# Shaping a minibinder for a DUF2147 protein

The starting design is an 88-residue minibinder that lays its first helix against a DUF2147 domain-containing protein from Alphaproteobacteria. Every structure and outcome here is computed, and none is measured.

Target: MAPRSRRLEALVLAMAGIIPAMAAADEPVIGQWITDSQSARIAIAPCADDLTRLCGRIVWLAKPLGADGTPARDGRNPDPTLRGRLLVGSDILRGFRPAGSGRWSGGTIYDPESGRTYDARLRLTGADTLELKGCVLIFCDARTWHRQP

Starting binder: DNDNIIEFEIDITYIVDGKEYKKIIKKKAEKKELPDNEELKKYFETFAFSKYESLKRKYNKPVKLKQKLRYKFDGKIIEFEAEYDDDQ

Predicted complex (target, then binder):
């Protein structure tokens, strides 16, 4: 009989072999999404530093310029070394992992307007609708994003 | 006096285009996992402001928001309130 450690190693190898084939075009949440306020378009894709997790990056803003006429920057970030970064190209979803059919958890949402980061979950509520729920302590809020063609 | 669970009520009222919307959210949390009441008030105010900004983005119109947080702590009713108004 194979030991439990051998089964776990085989399961890891099988998941590694499946991940490249499934992550490319067939992952239902991968793609571009517009926020419910239509203020931003977010590209959801595997994280560059960990392909087993999902990240989301701003690829477009309805208001692309800051008050000084230069591209909008992350000026309210609590980390002073990040305040000069462009909003377009910044990750606002980080580290989500699968949590069942059409669900992801364990990630965070960063809100550049408040500078706050929220523990979060994602759920597909339809082929082209994504619910994002973020919480700090007892305070939770939910958003719905729509898939961009 | 010996309650380990604090029950919270969050009362959200907002007005857009002259129409009023109301929502009541009830939550529970263990007392030991909460910050003190002054720090909890700061989290409440941040949440209320974030909700107000979110509503402004969603409707792209002036919004008035009022939020109340109410809970019982050590036998006393504690209530925090935040209000934001685009009409100024």
């Amino acid at each position: 009989m194979a030991p439990r450690s051998r089964r776990l190693e085989a399961l890891v190898l099988a998941m590694a072999g499946i991940i490249p084939a499934m992550a490319a075009a067939d992952e239902p949440v991968i793609g571009q999404w517009i926020t419910d306020s239509q203020s931003a378009r977010i590209a959801i894709a595997p994280c560059a530093d960990d392909l087993t997790r999902l990240c989301g990056r701003i690829v477009w803003l309805a208001k692309p310029l800051g008050a000084d006429g230069t591209p909008a920057r992350d000026g309210r970030n609590p980390d002073p070394t990040l305040r000069g970064r462009l909003l377009v190209g910044s990750d606002i979803l980080r580290g989500f992992r699968p949590a069942g059919s059409g669900r992801w958890s364990g990630g965070t949402i960063y809100d550049p307007e408040s500078g706050r980061t929220y523990d979060a979950r994602l759920r597909l509520t339809g082929a082209d609708t994504l619910e994002l729920k973020g919480c700090v302590l007892i305070f939770c809020d939910a958003r719905t994003w729509h898939r961009q063609p | 006096d010996n309650d380990n669970i604090i029950e919270f009520e969050i009362d959200i009222t907002y007005i857009v285009d002259g129409k009023e919307y109301k929502k009541i959210i009830k939550k529970k949390a263990e007392k030991k996992e909460l910050p003190d009441n002054e720090e909890l008030k700061k989290y409440f105010e941040t949440f209320a402001f974030s909700k107000y900004e979110s509503l402004k983005r969603k409707y792209n119109k002036p919004v008035k928001l009022k939020q109340k947080l109410r809970y019982k702590f050590d036998g006393k009713i504690i209530e925090f309130e935040a209000e934001y108004d685009d009409d100024q």

The binder's Phe8, Ile10, Leu40, Tyr43, Phe44, Phe47 and Leu69 gather around a hydrophobic stretch of the target, Val136 to Cys140. Farther along the helix, Lys51 and Arg57 form salt bridges with the target's Asp141 and Glu113. Each trial alters the best design so far, called the parent.

## Trial 1

The binder's Phe47, in the helix, rests on the target's Phe139 and Cys140, while Phe80, in a strand, has no steady partner. What do F47N and F80S do?

Prediction: They are expected to hurt badly, and no reliable pose emerges. Losing a hydrophobic contact, weakening the fold, or both could be responsible.

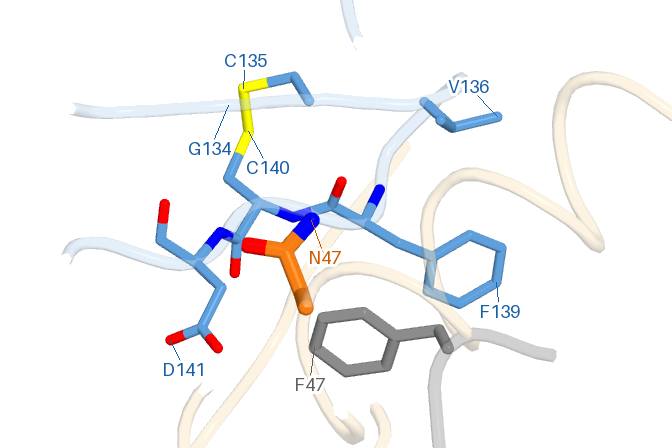
F47N near target Val136, Phe139 and Cys140, with the old side chain gray, the new one orange and target residues blue. In every panel, a dashed line is a polar contact in that particular model; only those that persist from model to model count as bonds in the text.

## Trial 2

In the binder's helix, Ser50 grazes the target's Tyr118 and Arg143. Binder Arg57 touches Ser37 and pairs with Glu113, but lies near the like-charged Arg143. How do S50F and R57H fare?

Prediction: The pair is expected to help and becomes the parent. Phe50 packs against Tyr118 and Asp141, with a backbone hydrogen bond to Arg143. His57 meets Asp36 and Ser37, and binder Glu53 gains a salt bridge to Arg143. Added packing and reduced repulsion may both contribute.

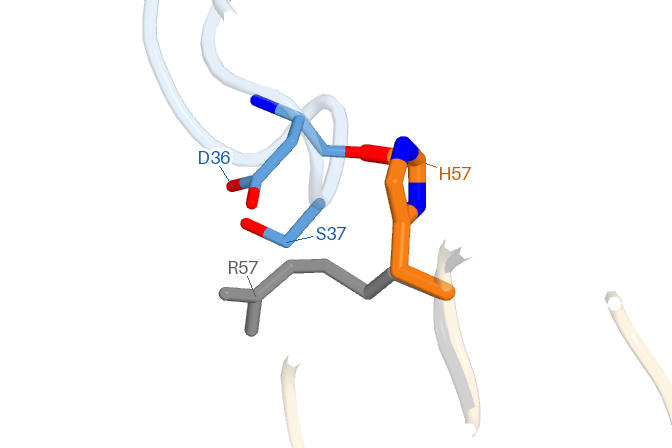
R57H beside target Asp36 and Ser37.

## Trial 3

The binder's strand residue Phe8 touches target Ile138, and Glu53 pairs with Arg143. What follows from F8Y and E53Q?

Prediction: These changes are expected to hurt. Tyr8 hydrogen-bonds to the Ile138 backbone and reaches Phe139, but the pose shifts and neutral Gln53 only brushes Arg116. The lost salt bridge may outweigh the gains.

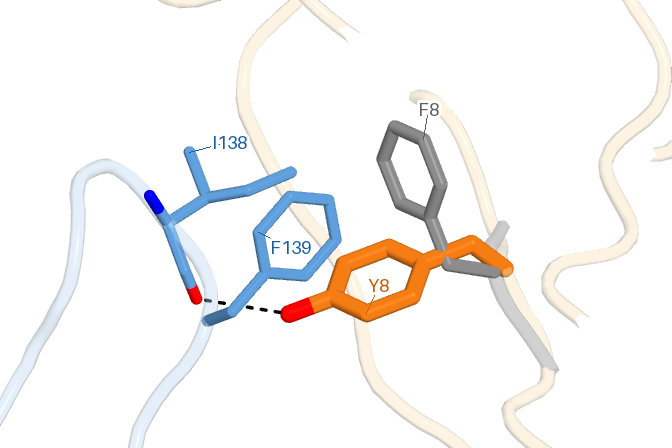
F8Y beside target Ile138 and Phe139.

## Trial 4

Binder Glu33, in a loop, skims target Leu137. Phe47 now contacts Tyr118, Val136, Phe139, Cys140 and Asp141. What about E33F with F47W?

Prediction: The pair is expected to hurt severely, leaving no dependable pose. Tryptophan may be too bulky here, though E33F could share the blame.

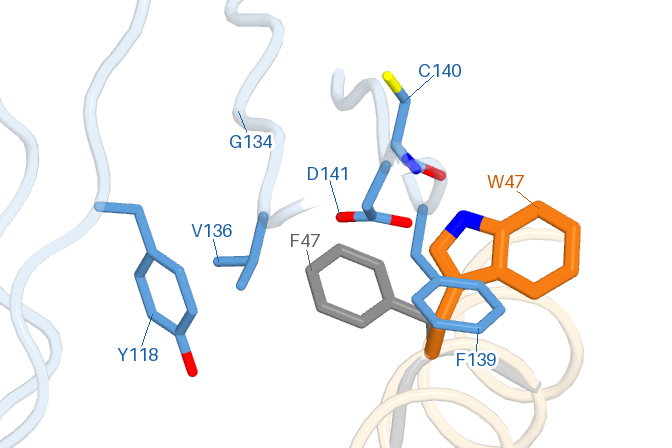
F47W near target Tyr118, Val136 and Phe139.

## Trial 5

The binder's Phe44 and Phe47 both lean on target Phe139. How does the helix take F44T and F47D?

Prediction: This is expected to hurt greatly, again without a trustworthy pose. Removing both rings and placing a charge against a hydrophobic patch is probably costly.

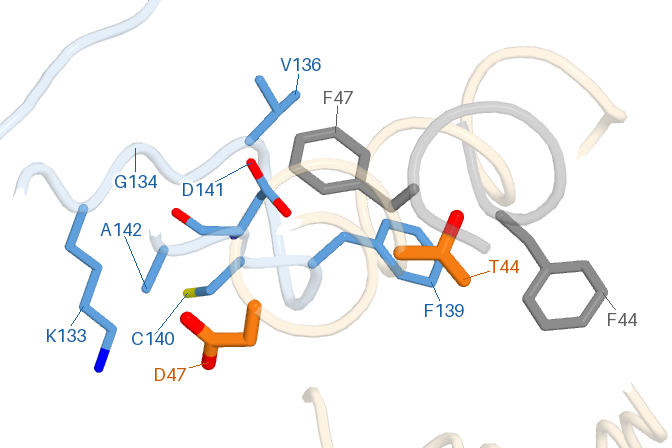
F47D and F44T near target Val136, Phe139 and Asp141.

## Trial 6

Binder Phe47 retains its broad contacts, while Ser54 just reaches target Ala142 and Arg143. What comes of F47Y and S54F?

Prediction: Together they are expected to hurt. Tyr47 keeps Phe139 and hydrogen-bonds to the Cys140 backbone, but loses its other packing. Phe54 meets Asp36 and Arg143, and Glu53's salt bridge disappears. Either larger side chain may disturb the fit.

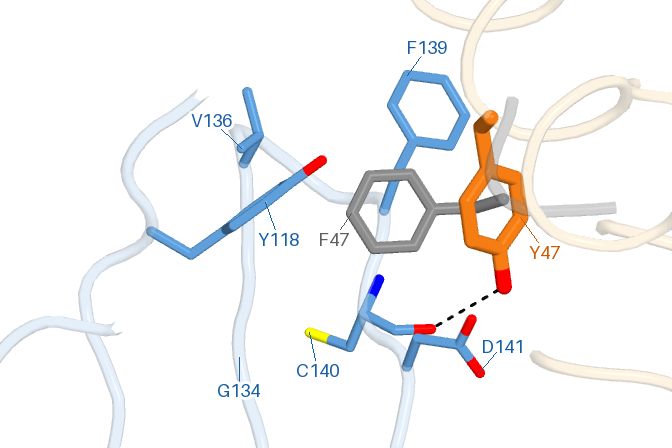
F47Y among target Val136, Phe139 and Cys140.

## Trial 7

Binder Phe50 lies against target Tyr118 and Asp141, whereas Tyr52 has no lasting contact. What is the effect of F50N and Y52H?

Prediction: The changes are expected to hurt. His52 finds no partner, Asn50 only grazes Asp141 and Arg143, and Phe47 loses Tyr118, Val136 and Asp141. The ring at 50 may help seat its neighbor.

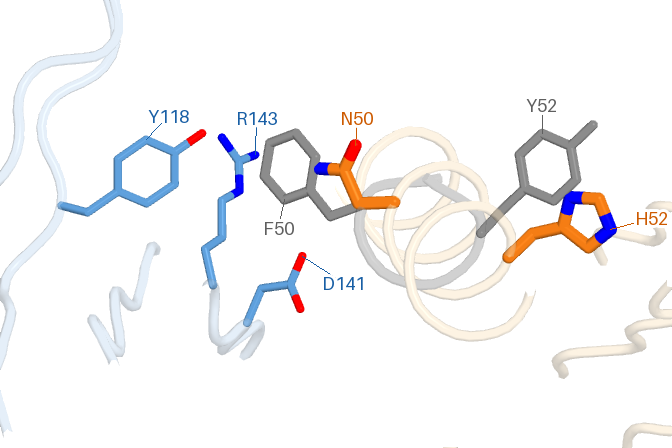
F50N and Y52H with target Tyr118, Asp141 and Arg143.

## Trial 8

Binder Phe50 and Glu53 both engage target Arg143. Where do F50S and E53N lead?

Prediction: They are expected to hurt. Neither new residue holds a contact, and Phe47 loses the same partners as in trial 7. The shorter side chains probably cannot span the gap.

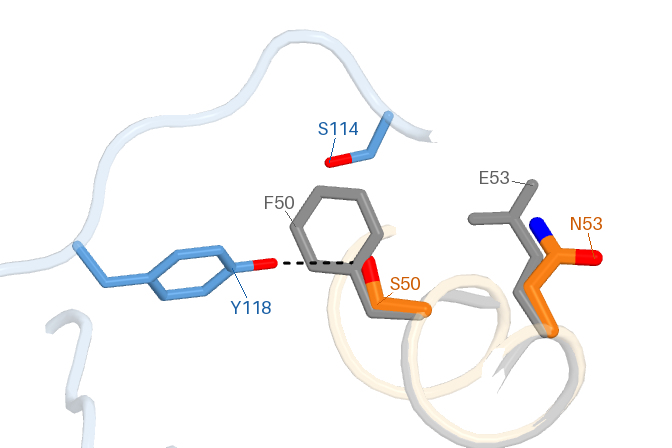
F50S and E53N with target Ser114 and Tyr118.

## Trial 9

The binder's helix residue Tyr43 covers target Val136, Leu137 and Phe139. What does Y43H do?

Prediction: This change is expected to hurt. His43 keeps those partners, although Glu53's salt bridge is lost. A more polar ring may suit this hydrophobic patch less well.

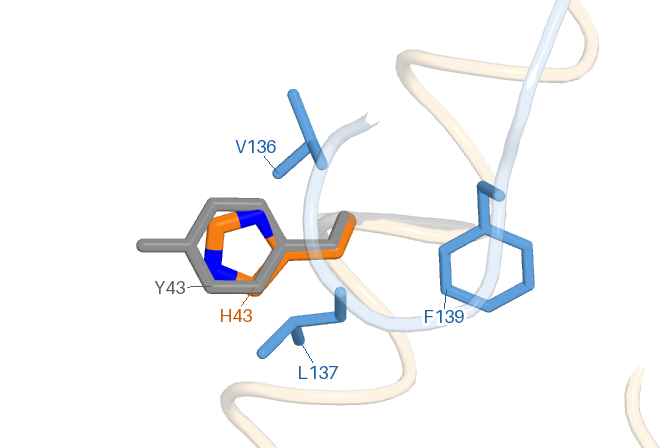
Y43H beside target Val136, Leu137 and Phe139.

## Trial 10

Binder Phe49, in the helix, makes no steady target contact. Does F49K matter?

Prediction: It is expected to hurt. Lys49 also has no partner, yet Phe47 loses Asp141 and Glu53 loses its salt bridge. The effect seems indirect, and its cause is unclear.

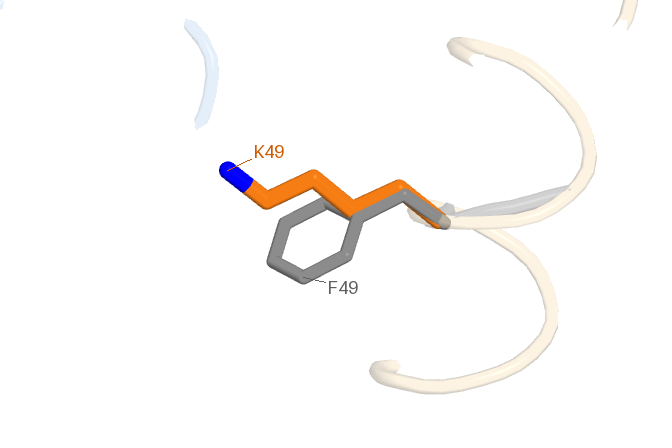
F49K, with no target residue close enough to draw.

## Trial 11

Binder Tyr43 still sits on target Val136, Leu137 and Phe139. How does Y43A compare?

Prediction: The change is expected to help, giving a new parent. Ala43 touches only Leu137, and the pose shifts. Phe47 leaves Tyr118, but the binder's Ala29, Thr46 and Phe49 gain Ile138, Val136 and Ser114, respectively. Removing the ring, which histidine did not do, may let the binder settle better.

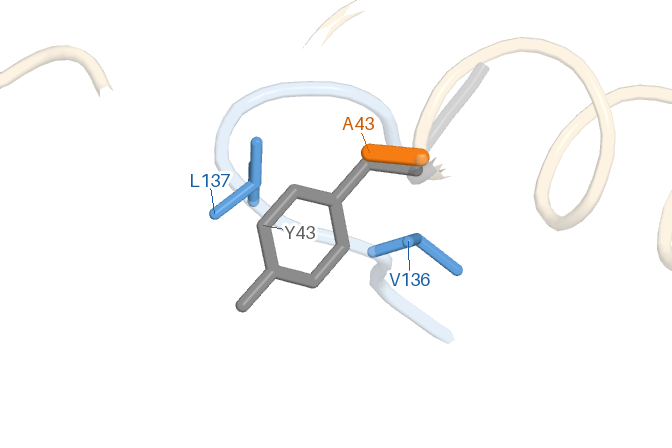
Y43A beside target Val136 and Leu137.

## Trial 12

Binder Phe50 now packs against target Tyr118, Gly134, Asp141 and Arg143, while Lys58 brushes Asp36. What happens with F50L and K58R?

Prediction: The pair is expected to hurt considerably. The pose moves, Leu50 retains only Tyr118, and Arg58 has no steady partner. Leucine may lack the reach of a flat ring.

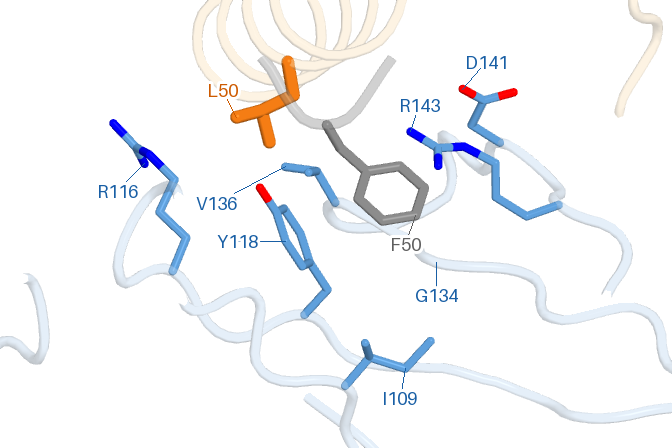
F50L among target Tyr118, Gly134, Asp141 and Arg143.

## Trial 13

Binder Phe49 now touches target Ser114 and Arg116, and Lys58 skims Asp36. What do F49Y and K58I bring?

Prediction: They are expected to hurt badly. Tyr49 keeps only Arg116, Ile58 still skims Asp36, and binder Glu53 leaves Asp111. These modest differences do not explain so large a decline.

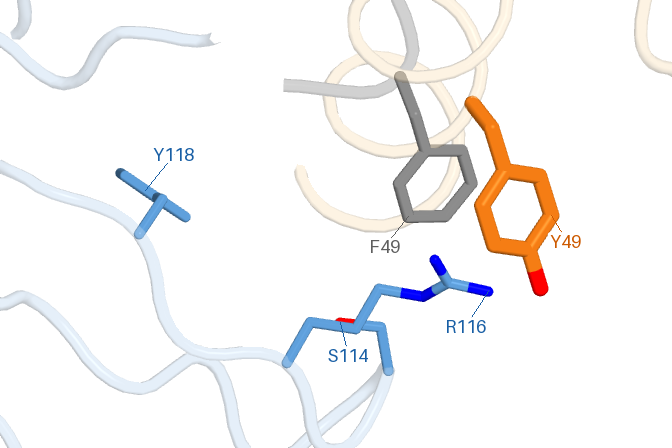
F49Y near target Ser114, Arg116 and Tyr118.

## Trial 14

The binder's Phe47 and Phe50 together cover the target from Phe139 across to Tyr118. How do F47Q and F50S fare?

Prediction: This is expected to hurt greatly. Gln47 keeps only Phe139 and Cys140, and Ser50 only Tyr118, with a hydrogen bond. That bond apparently cannot replace the aromatic packing.

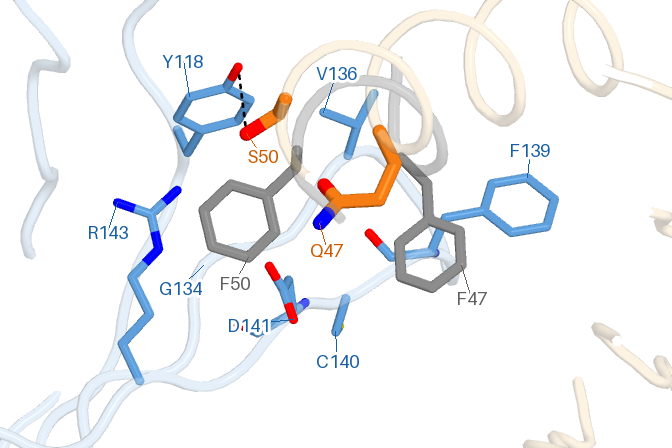
F47Q and F50S with target Tyr118, Phe139 and Cys140.

## Trial 15

Binder Lys27, in a strand, lies against target Ile138. What results from K27I?

Prediction: The change is expected to hurt. Ile27 adds Phe139, but binder Phe50 trades Gly134 and Asp141 for Arg116 and Val136, and Phe49 leaves Ser114. The local gain may come at the expense of the helix's fit.

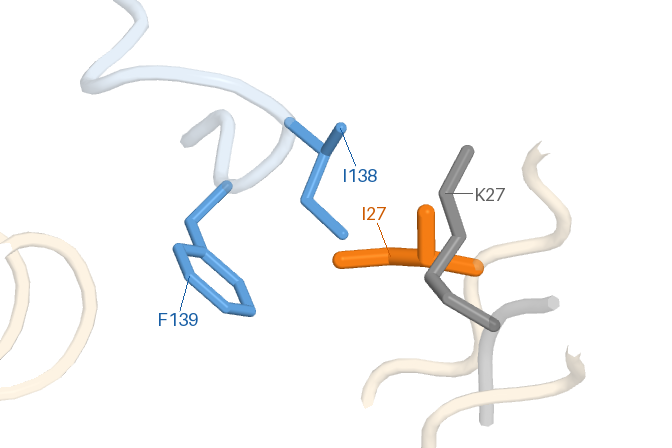
K27I beside target Ile138 and Phe139.

## Trial 16

The binder's Leu40 and Phe47 share target Phe139, and Phe47 also reaches Val136, Cys140 and Asp141. What about L40R with F47L?

Prediction: These are expected to hurt severely. Arg40 holds no contact, and Leu47 loses Val136. Both changes plausibly thin the hydrophobic cluster.

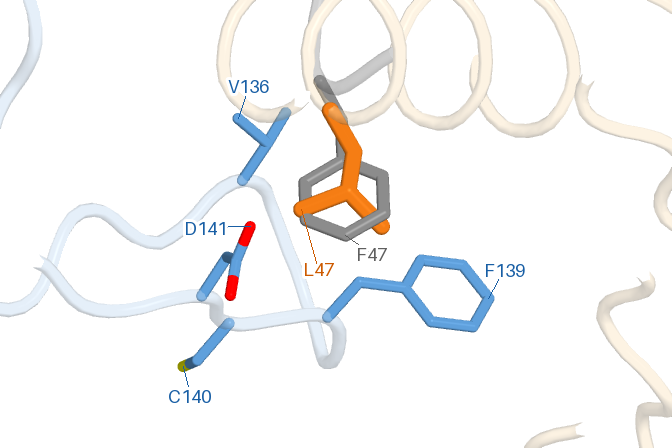
F47L among target Val136, Phe139, Cys140 and Asp141.

## Trial 17

Binder Phe44 now only grazes target Phe139, and Thr46 rests on Val136. What do F44Y and T46E do?

Prediction: The pair is expected to help and is kept. Tyr44 packs against Phe139, while Glu46 maintains the Val136 contact. Fuller packing may explain the gain, but neither change is tested alone.

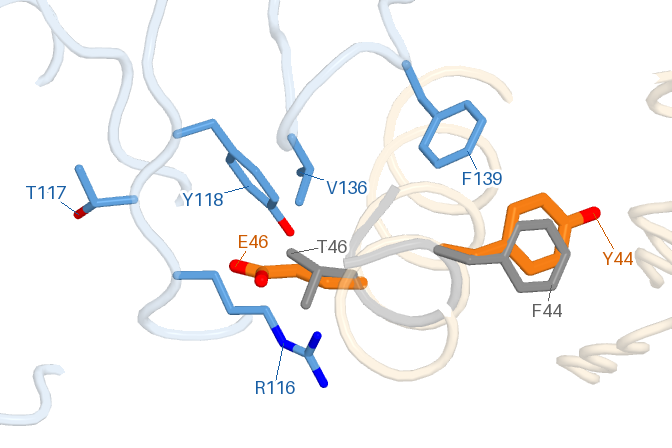
T46E and F44Y with target Arg116, Val136 and Phe139.

## What the target wants

The best design comes from trial 17. It carries Y43A, F44Y, T46E, S50F and R57H, and is predicted to be far better than the start, with a confidently modelled interface.

Final binder: DNDNIIEFEIDITYIVDGKEYKKIIKKKAEKKELPDNEELKKAYEEFAFFKYESLKHKYNKPVKLKQKLRYKFDGKIIEFEAEYDDDQ

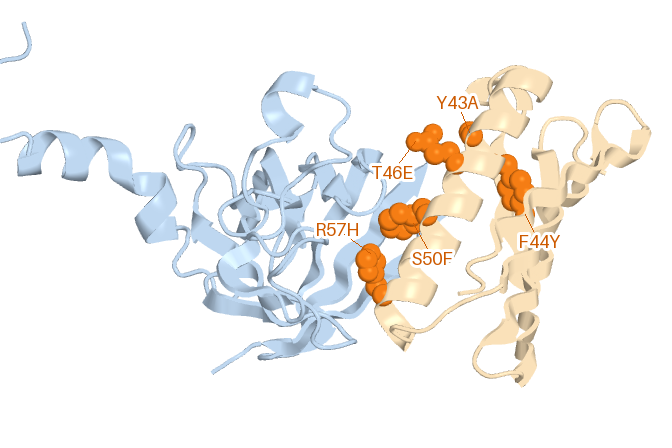
The final complex, with the target pale blue, the binder pale orange and side chains that differ from the start as orange spheres.

The predictions favor hydrophobic cover for the target's Ile138 and Phe139, supplied by the binder's Phe8, Ile10, Leu34, Leu40, Tyr44 and Leu69. They favor phenylalanine at binder positions 47 and 50, spanning the surface from Phe139 to Tyr118 and Arg143. Every variant replacing either ring fares worse, though each carries a second change. Single changes support a small residue at 43, and keeping Phe49 and Lys27.

The polar end of the site is modelled with polar partners. Binder Lys51 pairs with target Asp141, Glu53 hydrogen-bonds to Ser114 and Tyr118 despite the like charge of nearby Asp111, Ser54 bonds to Arg143, and His57 to Ser37 and Asp111. The predictions argue against putting charge into the cluster around Phe139, and against trading broad aromatic packing for an isolated hydrogen bond.